# Mutating a minibinder against a bacterial monooxygenase

The target is a bacterial monooxygenase protein. Its binding site combines helices, loops and β-strands, presenting both nonpolar side chains and exposed backbone groups to an 80-residue minibinder.

Target sequence: MSSTMISGPRRKVALGLMKSEEADVTIEVLEAKYPDVEVHDFGTYWKIEGEGELRVEMDEIAEAIGRPMQLSQWLVIMATFVGRAHAGGDYFLVTSEMSYLEGDEAEAPGPTGS

Starting binder sequence: SSRRYYYLITKKNKGGRYIRVLALAEEASNPEEARRVARRLRREALELARKLGYKNPRIFGNAFRTDDGKILVMIKALLQ

All structures and binding effects here are computed estimates that await experimental confirmation. Each round mutates the running best, initially the starting binder. Residues belong to the binder unless identified as the target's.

## Round 1: Phe60Trp + Phe64Ile

If you make Phe60Trp + Phe64Ile, predicted binding drops sharply. Both positions lie on the binder's third strand. Phe60 rests against target Met18, Tyr45 and Ala79, whereas tryptophan hydrogen-bonds to the target's Ala79 backbone and meets its Pro111. Phe64 nestles among target Leu75, Phe81, Ala85, Ala87 and Phe92, and the shorter isoleucine loses target Leu75 and Phe81. The binder shifts, and either mutation could be responsible.

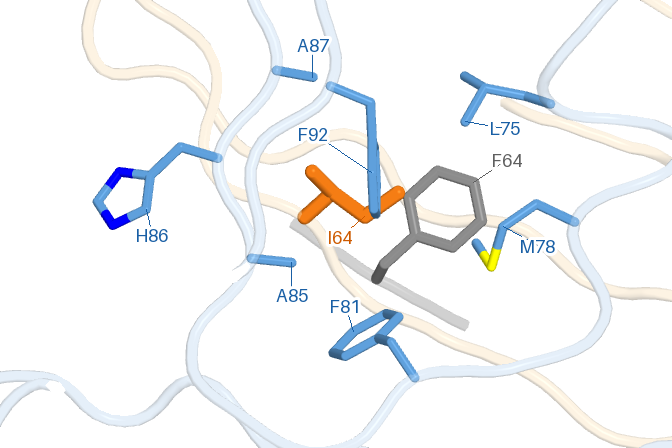
Phe64Ile among target Leu75, Phe81 and Phe92, with the old side chain gray, the new one orange and target residues blue. These views use one predicted model apiece and draw its polar contacts as dashes; the text follows the consensus of the predictions, so the two can differ.

## Round 2: Phe64His + Leu78Met

With Phe64His + Leu78Met, the binder is predicted to bind much less tightly. Leu78, on the fourth strand, originally lies against target Thr44. The variant cannot be placed reliably, so its contacts are unknown. Polar histidine plausibly suits the nonpolar pocket around position 64 poorly, although methionine may contribute.

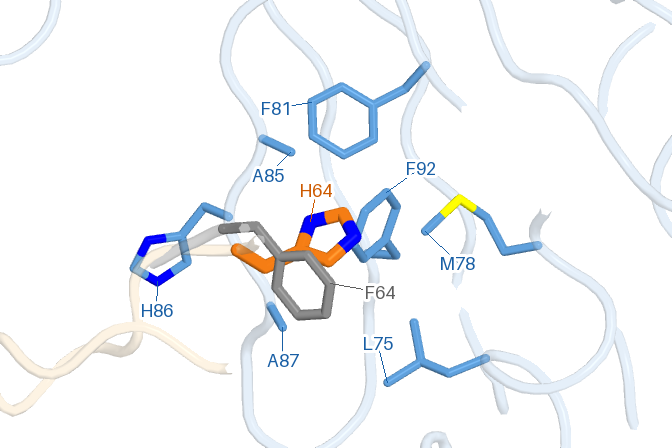
Phe64His, overlaid on the earlier pose, near target Leu75, Phe81 and Phe92.

## Round 3: Phe60Ile + Leu72Ile

Phe60Ile + Leu72Ile leaves the modelled hold far looser than that of the running best. Ile60 keeps target Ala79 but loses target Met18 and Tyr45, suggesting that it cannot span the surface a ring covers. On the fourth strand, position 72 loses its light touch on target Leu75, and the binder moves.

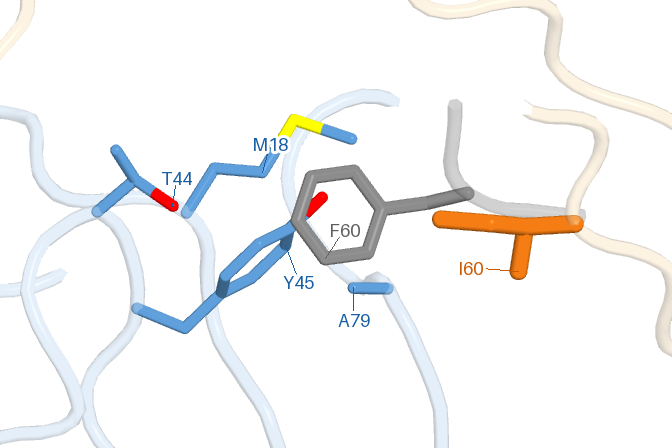
Phe60Ile beside target Met18, Tyr45 and Ala79.

## Round 4: Lys11Ser + Arg65Leu

In brief, the prediction for Lys11Ser + Arg65Leu is much worse. On the first strand, Ser11 trades lysine's salt bridge with target Glu22 for hydrogen bonds to that residue and the target's Glu21 backbone. Leu65, on the third strand, retains the backbone bond to target Ala87. Losing the charge pair may matter, but Phe60, Phe64 and Asp67 also lose contacts.

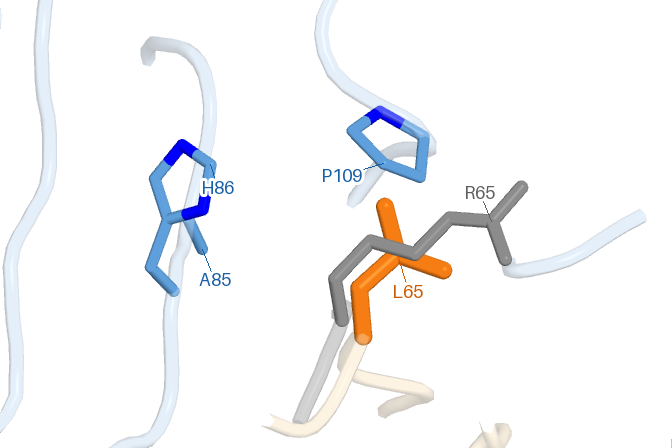
Arg65Leu near target Ala85, His86 and Pro109.

## Round 5: Asn62Phe + Lys76Glu

The Asn62Phe + Lys76Glu variant is expected to bind far more loosely than the running best. Asn62, on the third strand, hydrogen-bonds to the backbone of target Ala79, and Lys76, on the fourth, to that of target Leu75 and Met78. No dependable complex emerges. Neither new side chain normally donates hydrogen bonds, a likely handicap opposite backbone carbonyls.

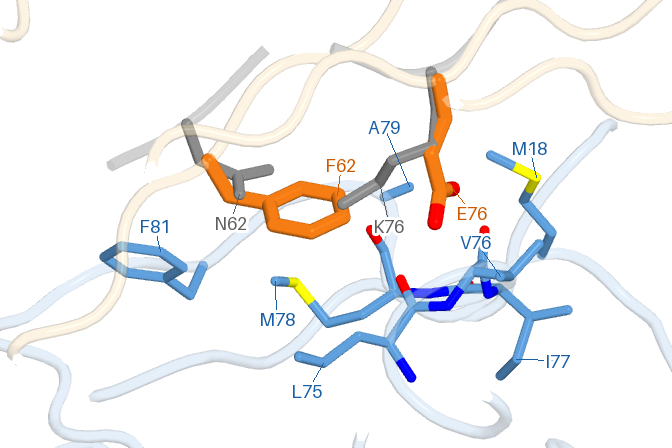
Asn62Phe + Lys76Glu, overlaid on the earlier pose, near target Leu75, Met78, Ala79 and Phe81.

## Round 6: Arg65Ala + Lys76Glu

If you make Arg65Ala + Lys76Glu, computed binding falls steeply. The binder's placement is again uncertain. Alanine could in principle keep the backbone bond to target Ala87, so suspicion falls on Glu76, whose negative charge would face target carbonyl oxygens. That mutation is not tested alone, however.

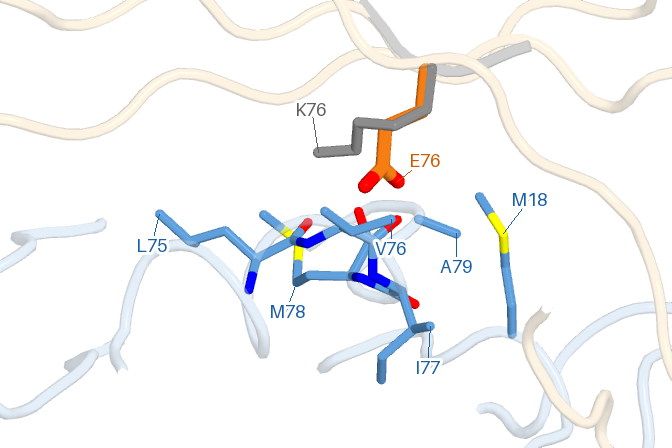
Lys76Glu, overlaid on the earlier pose, near target Met18, Leu75 and Met78.

## Round 7: Tyr7Lys + Thr66Leu

With Tyr7Lys + Thr66Leu, the modelled binder holds less tightly. The first strand loses the contact between Tyr7 and target Val76, while Leu66, on the third, only grazes target Ala87. Neighboring Asp67 lets go of target Gly88 and Gly89. Either reduced nonpolar packing or a disturbed loop could explain the decline.

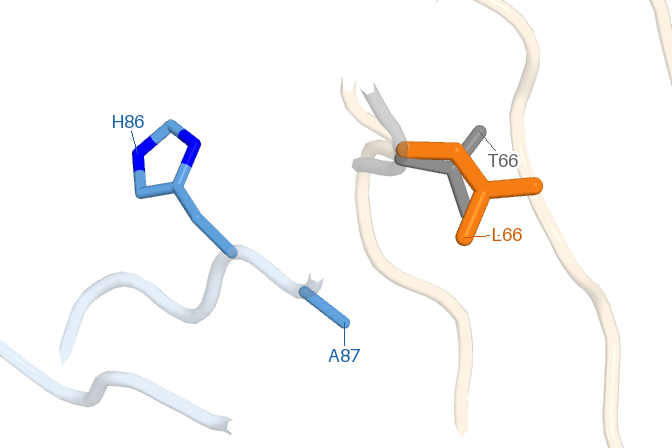
Thr66Leu beside target His86 and Ala87.

## Round 8: Arg65Trp + Asp67Ile

Arg65Trp + Asp67Ile leaves the predicted hold much looser. In the running best, Arg65 and the loop residue Asp67 both pair with the backbone of target Ala87, and Asp67 also hydrogen-bonds to target His86 and Gly89. The variant has no trustworthy placement. Isoleucine's side chain cannot make hydrogen bonds, and tryptophan's bulk may add to the difficulty.

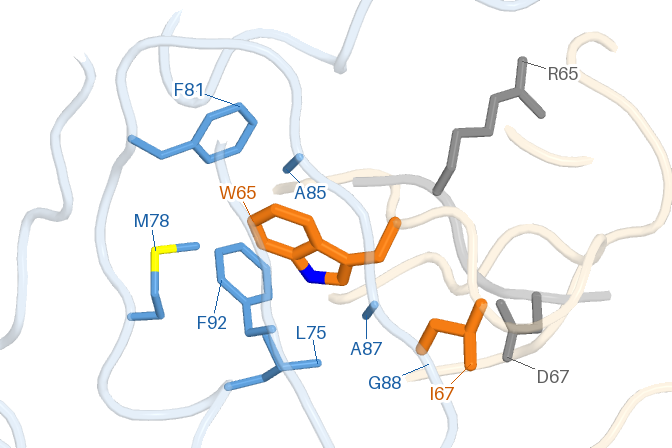
Arg65Trp + Asp67Ile with target Phe81, Ala85, Ala87 and Gly88.

## Round 9: Ile19Val + Phe60Tyr

The Ile19Val + Phe60Tyr variant is computed to bind far more weakly. Its position on the target is unresolved. Ile19, on the second strand, originally just brushes target Met18 and Lys19, so a poor fit of tyrosine's hydroxyl in the Phe60 site is a reasonable but unproven explanation.

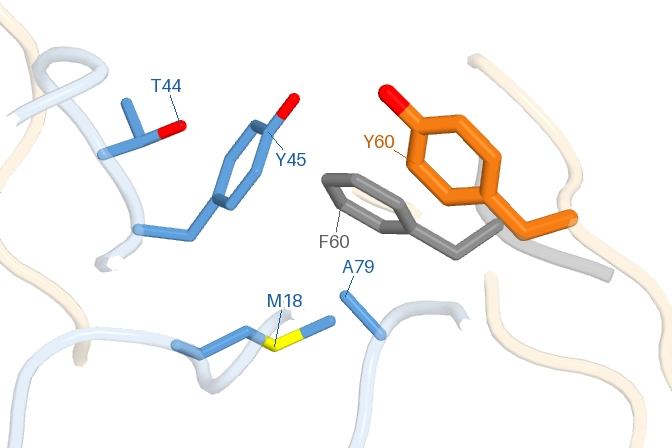
Phe60Tyr with target Met18, Tyr45 and Ala79.

## Round 10: Arg65Glu + Thr66Leu

In a word, the prediction for Arg65Glu + Thr66Leu is worse. Glu65 gains a salt bridge to target Arg84 and a backbone bond to target Ala85, while Leu66 stays peripheral. Yet the binder shifts, parting Arg58, Phe60 and Asp67 from target Thr44, Tyr45 and Gly88, respectively. The local gains apparently fail to repay losses elsewhere.

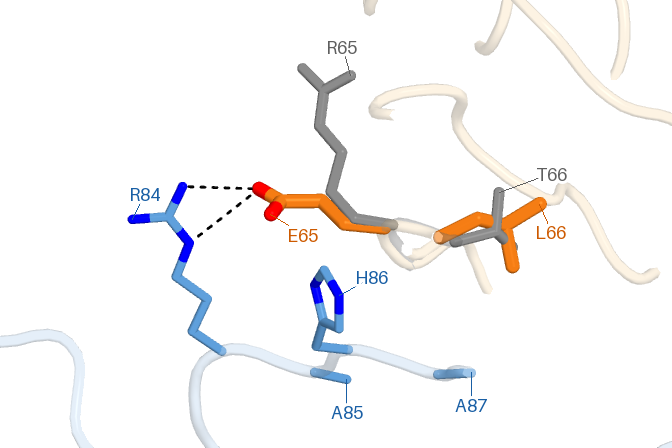
Arg65Glu + Thr66Leu along target Arg84 to Ala87.

## Round 11: Lys12Leu + Phe64Trp

If you make Lys12Leu + Phe64Trp, expected binding goes down greatly. Lys12, on the first strand, originally skims target Ser20 and Glu21, whereas Phe64 is well enclosed. Tryptophan may be too large for that pocket, though there is no reliable complex to confirm it.

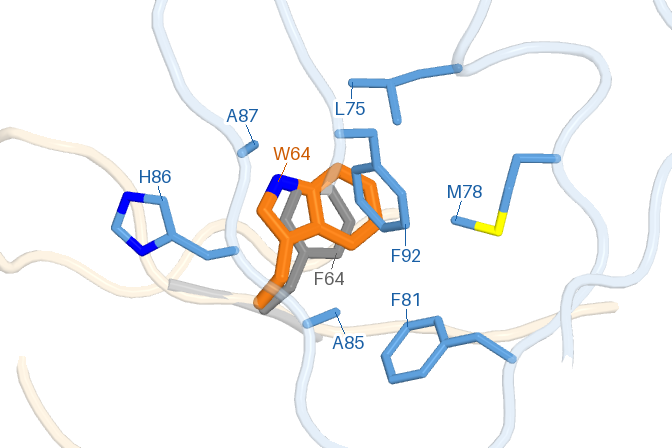
Phe64Trp, overlaid on the earlier pose, among target Leu75, Phe81 and Phe92.

## Round 12: Ala23Met + Asn62Gln

With Ala23Met + Asn62Gln, the binder is predicted to hold far less tightly. Its contacts cannot be assigned with confidence. Glutamine's extra methylene could misalign the amide that bonds to target Ala79, while methionine on the second strand could crowd target Val76, which alanine only just reaches.

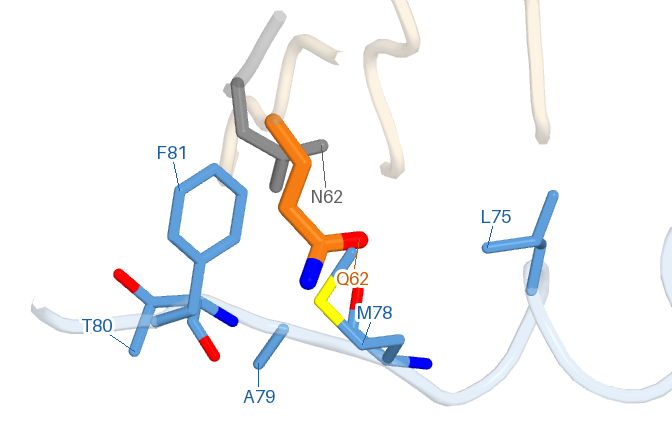
Asn62Gln, overlaid on the earlier pose, near target Ala79 and Phe81.

## Round 13: Gly15Ser + Arg58Ile

Gly15Ser + Arg58Ile leaves the predicted hold tighter, and both mutations enter the running best. Loop position 15 has no lasting target contact before or after. On the third strand, Ile58 replaces arginine's hydrogen bond to target Thr44 with a glancing touch. These contacts do not explain the gain. Serine might restrain the loop, or β-branched isoleucine might steady the strand.

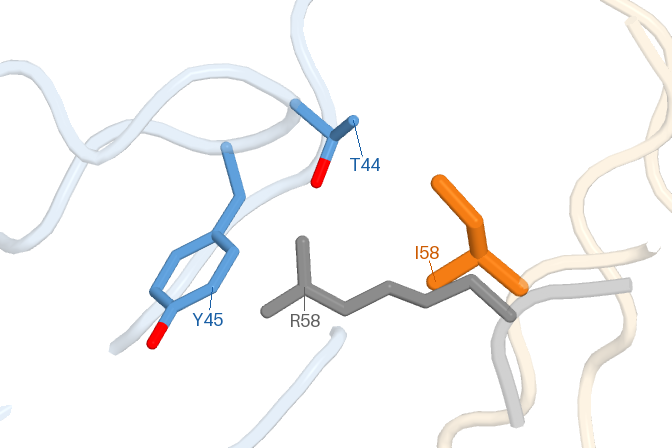
Arg58Ile beside target Thr44 and Tyr45.

## Round 14: Ala23Ser + Thr66His

The computed verdict on Ala23Ser + Thr66His is much worse. In the new running best, Ala23 sits against target Val76, a contact that serine loses, perhaps because its hydroxyl suits a nonpolar neighbor poorly. His66, like threonine, only brushes target His86 and Ala87, but Asp67 loses its bond to target Gly89.

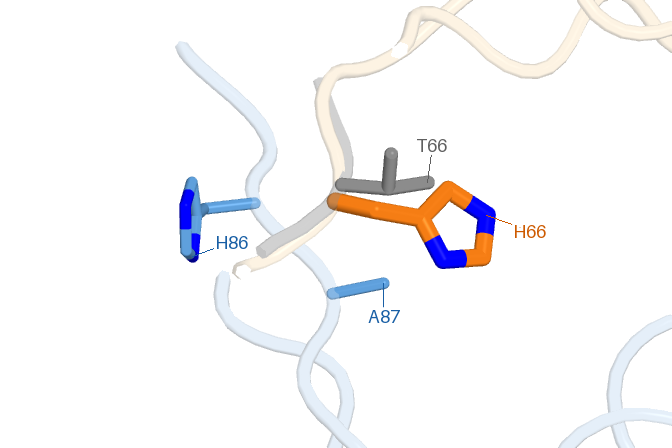
Thr66His beside target His86 and Ala87.

## Round 15: Leu8Tyr + Phe60Leu

The Leu8Tyr + Phe60Leu variant is expected to bind much more loosely than the running best. Neither residue at first-strand position 8 consistently reaches the target. Leu60 loses target Met18 and Tyr45 and scarcely meets target Ala79 as the binder shifts. As in round 3, hydrophobicity alone seems insufficient here.

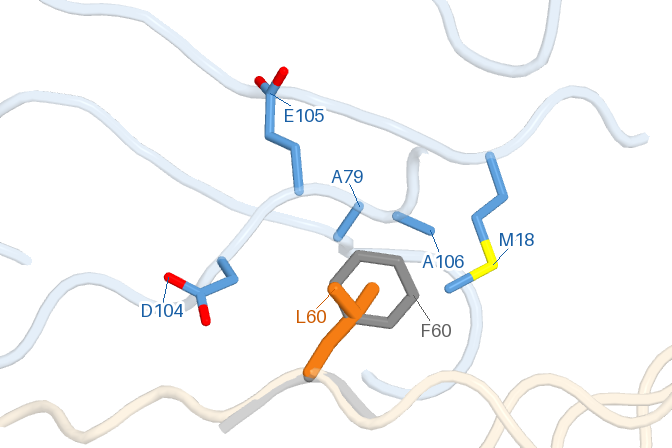
Phe60Leu near target Met18 and Ala79, with the old binder overlaid on the new pose.

## Round 16: Ile58Met + Arg65Ser

If you make Ile58Met + Arg65Ser, predicted binding stays about the same, and neither mutation is kept. Met58 makes fuller contact with target Thr44, and Ser65 adds hydrogen bonds to target Ala85 and His86. Asp67, however, loses its backbone bond to target Ala87, so gains and losses may cancel.

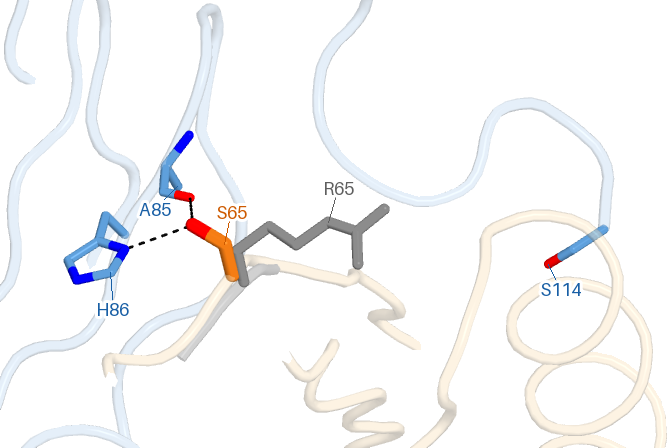
Arg65Ser near target Ala85, His86 and Ser114.

## Round 17: Thr10Lys + Ala63Leu

With Thr10Lys + Ala63Leu, modelled binding is less tight. First-strand position 10 has no stable target contact in either design, and third-strand position 63 merely grazes target Phe81 in both. Lys11 and Asn62 even gain packing, so the contacts leave this decline unexplained.

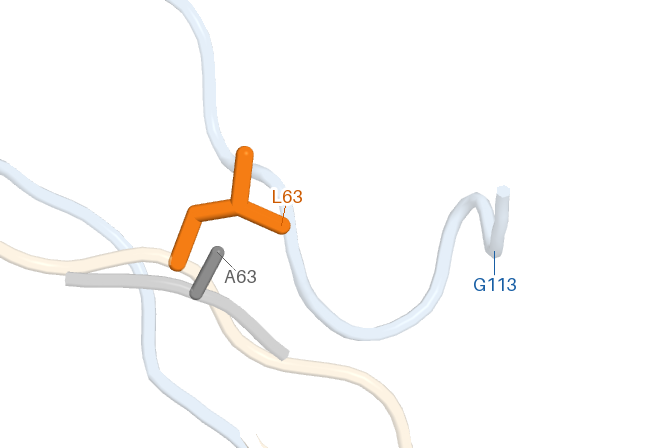
Ala63Leu near target Gly113.

## Round 18: Asn13Ala + Ile19Leu

Asn13Ala + Ile19Leu leaves the computed hold tighter, and both mutations join the running best. Loop position 13 exchanges light contact with target Lys19 and Ser20 for equally light contact with target Ser20, Glu21 and Asp24. Leu19 brushes target Met18, Lys19, Ser20 and Ile77, where isoleucine reaches only target Lys19. The rim may fit better, but such faint contacts single out neither mutation.

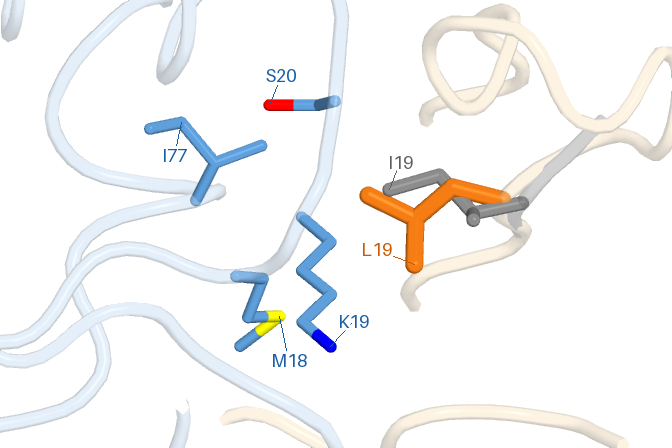
Ile19Leu beside target Met18, Lys19, Ser20 and Ile77.

## Round 19: Lys12Arg + Ala23Val

In a word, the prediction for Lys12Arg + Ala23Val is worse. Arg12 loses lysine's faint contacts with target Lys19 and Ser20, while Val23 meets target Val76 as alanine does. The larger side chains gain no partners, but the cause of the decline is unclear.

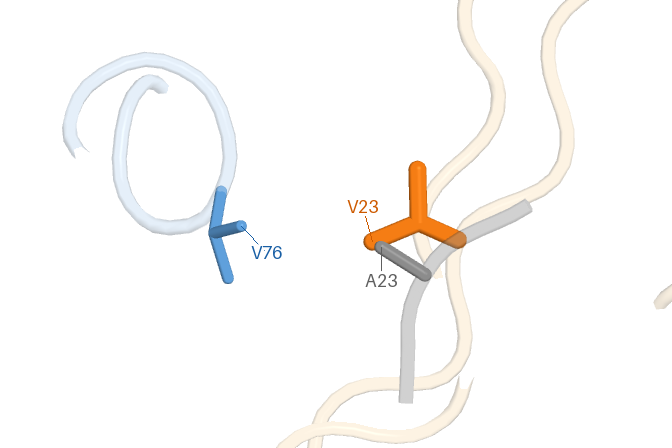
Ala23Val beside target Val76.

## The resulting design

The overall best comes from round 18 and carries Asn13Ala + Gly15Ser + Ile19Leu + Arg58Ile. It is predicted to bind far better than the starting binder, with a confidently modelled interface.

Final binder sequence: SSRRYYYLITKKAKSGRYLRVLALAEEASNPEEARRVARRLRREALELARKLGYKNPIIFGNAFRTDDGKILVMIKALLQ

Its first strand meets the target differently. Tyr6 and Leu8 now cover target Val76 in place of Tyr7 and Ile9, Thr10 hydrogen-bonds to target Glu22, and Lys11 pairs with the backbone of target Glu21.

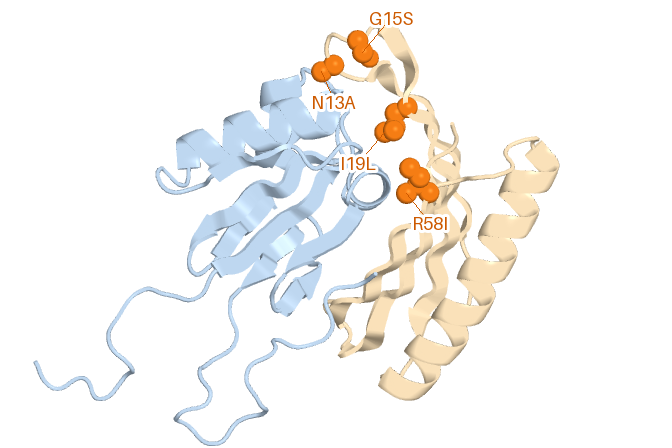
The final complex, with the target pale blue, the binder pale orange and side chains changed from the start as orange spheres.

## What this target wants from a binder

Because the mutations come in pairs, preferences at single positions are inferences. The predictions favor phenylalanine at position 60, against target Met18, Tyr45 and Ala79, and at position 64, in the pocket lined by target Leu75, Phe81 and Phe92. They also favor Asn62, Asp67 and Lys76, polar residues that bond to the target's backbone. Nonpolar Val21, Met74 and a small Ala23 cover target Leu75 and Val76, while position 65 contributes mainly through its backbone.

The predicted gains arise at the periphery, with Ala13, Ser15, Leu19 and Ile58. The predictions argue against resizing either phenylalanine or making it polar, lengthening Asn62, reversing the charge of Lys76, making Asp67 nonpolar, or adding contacts at the expense of the central ones.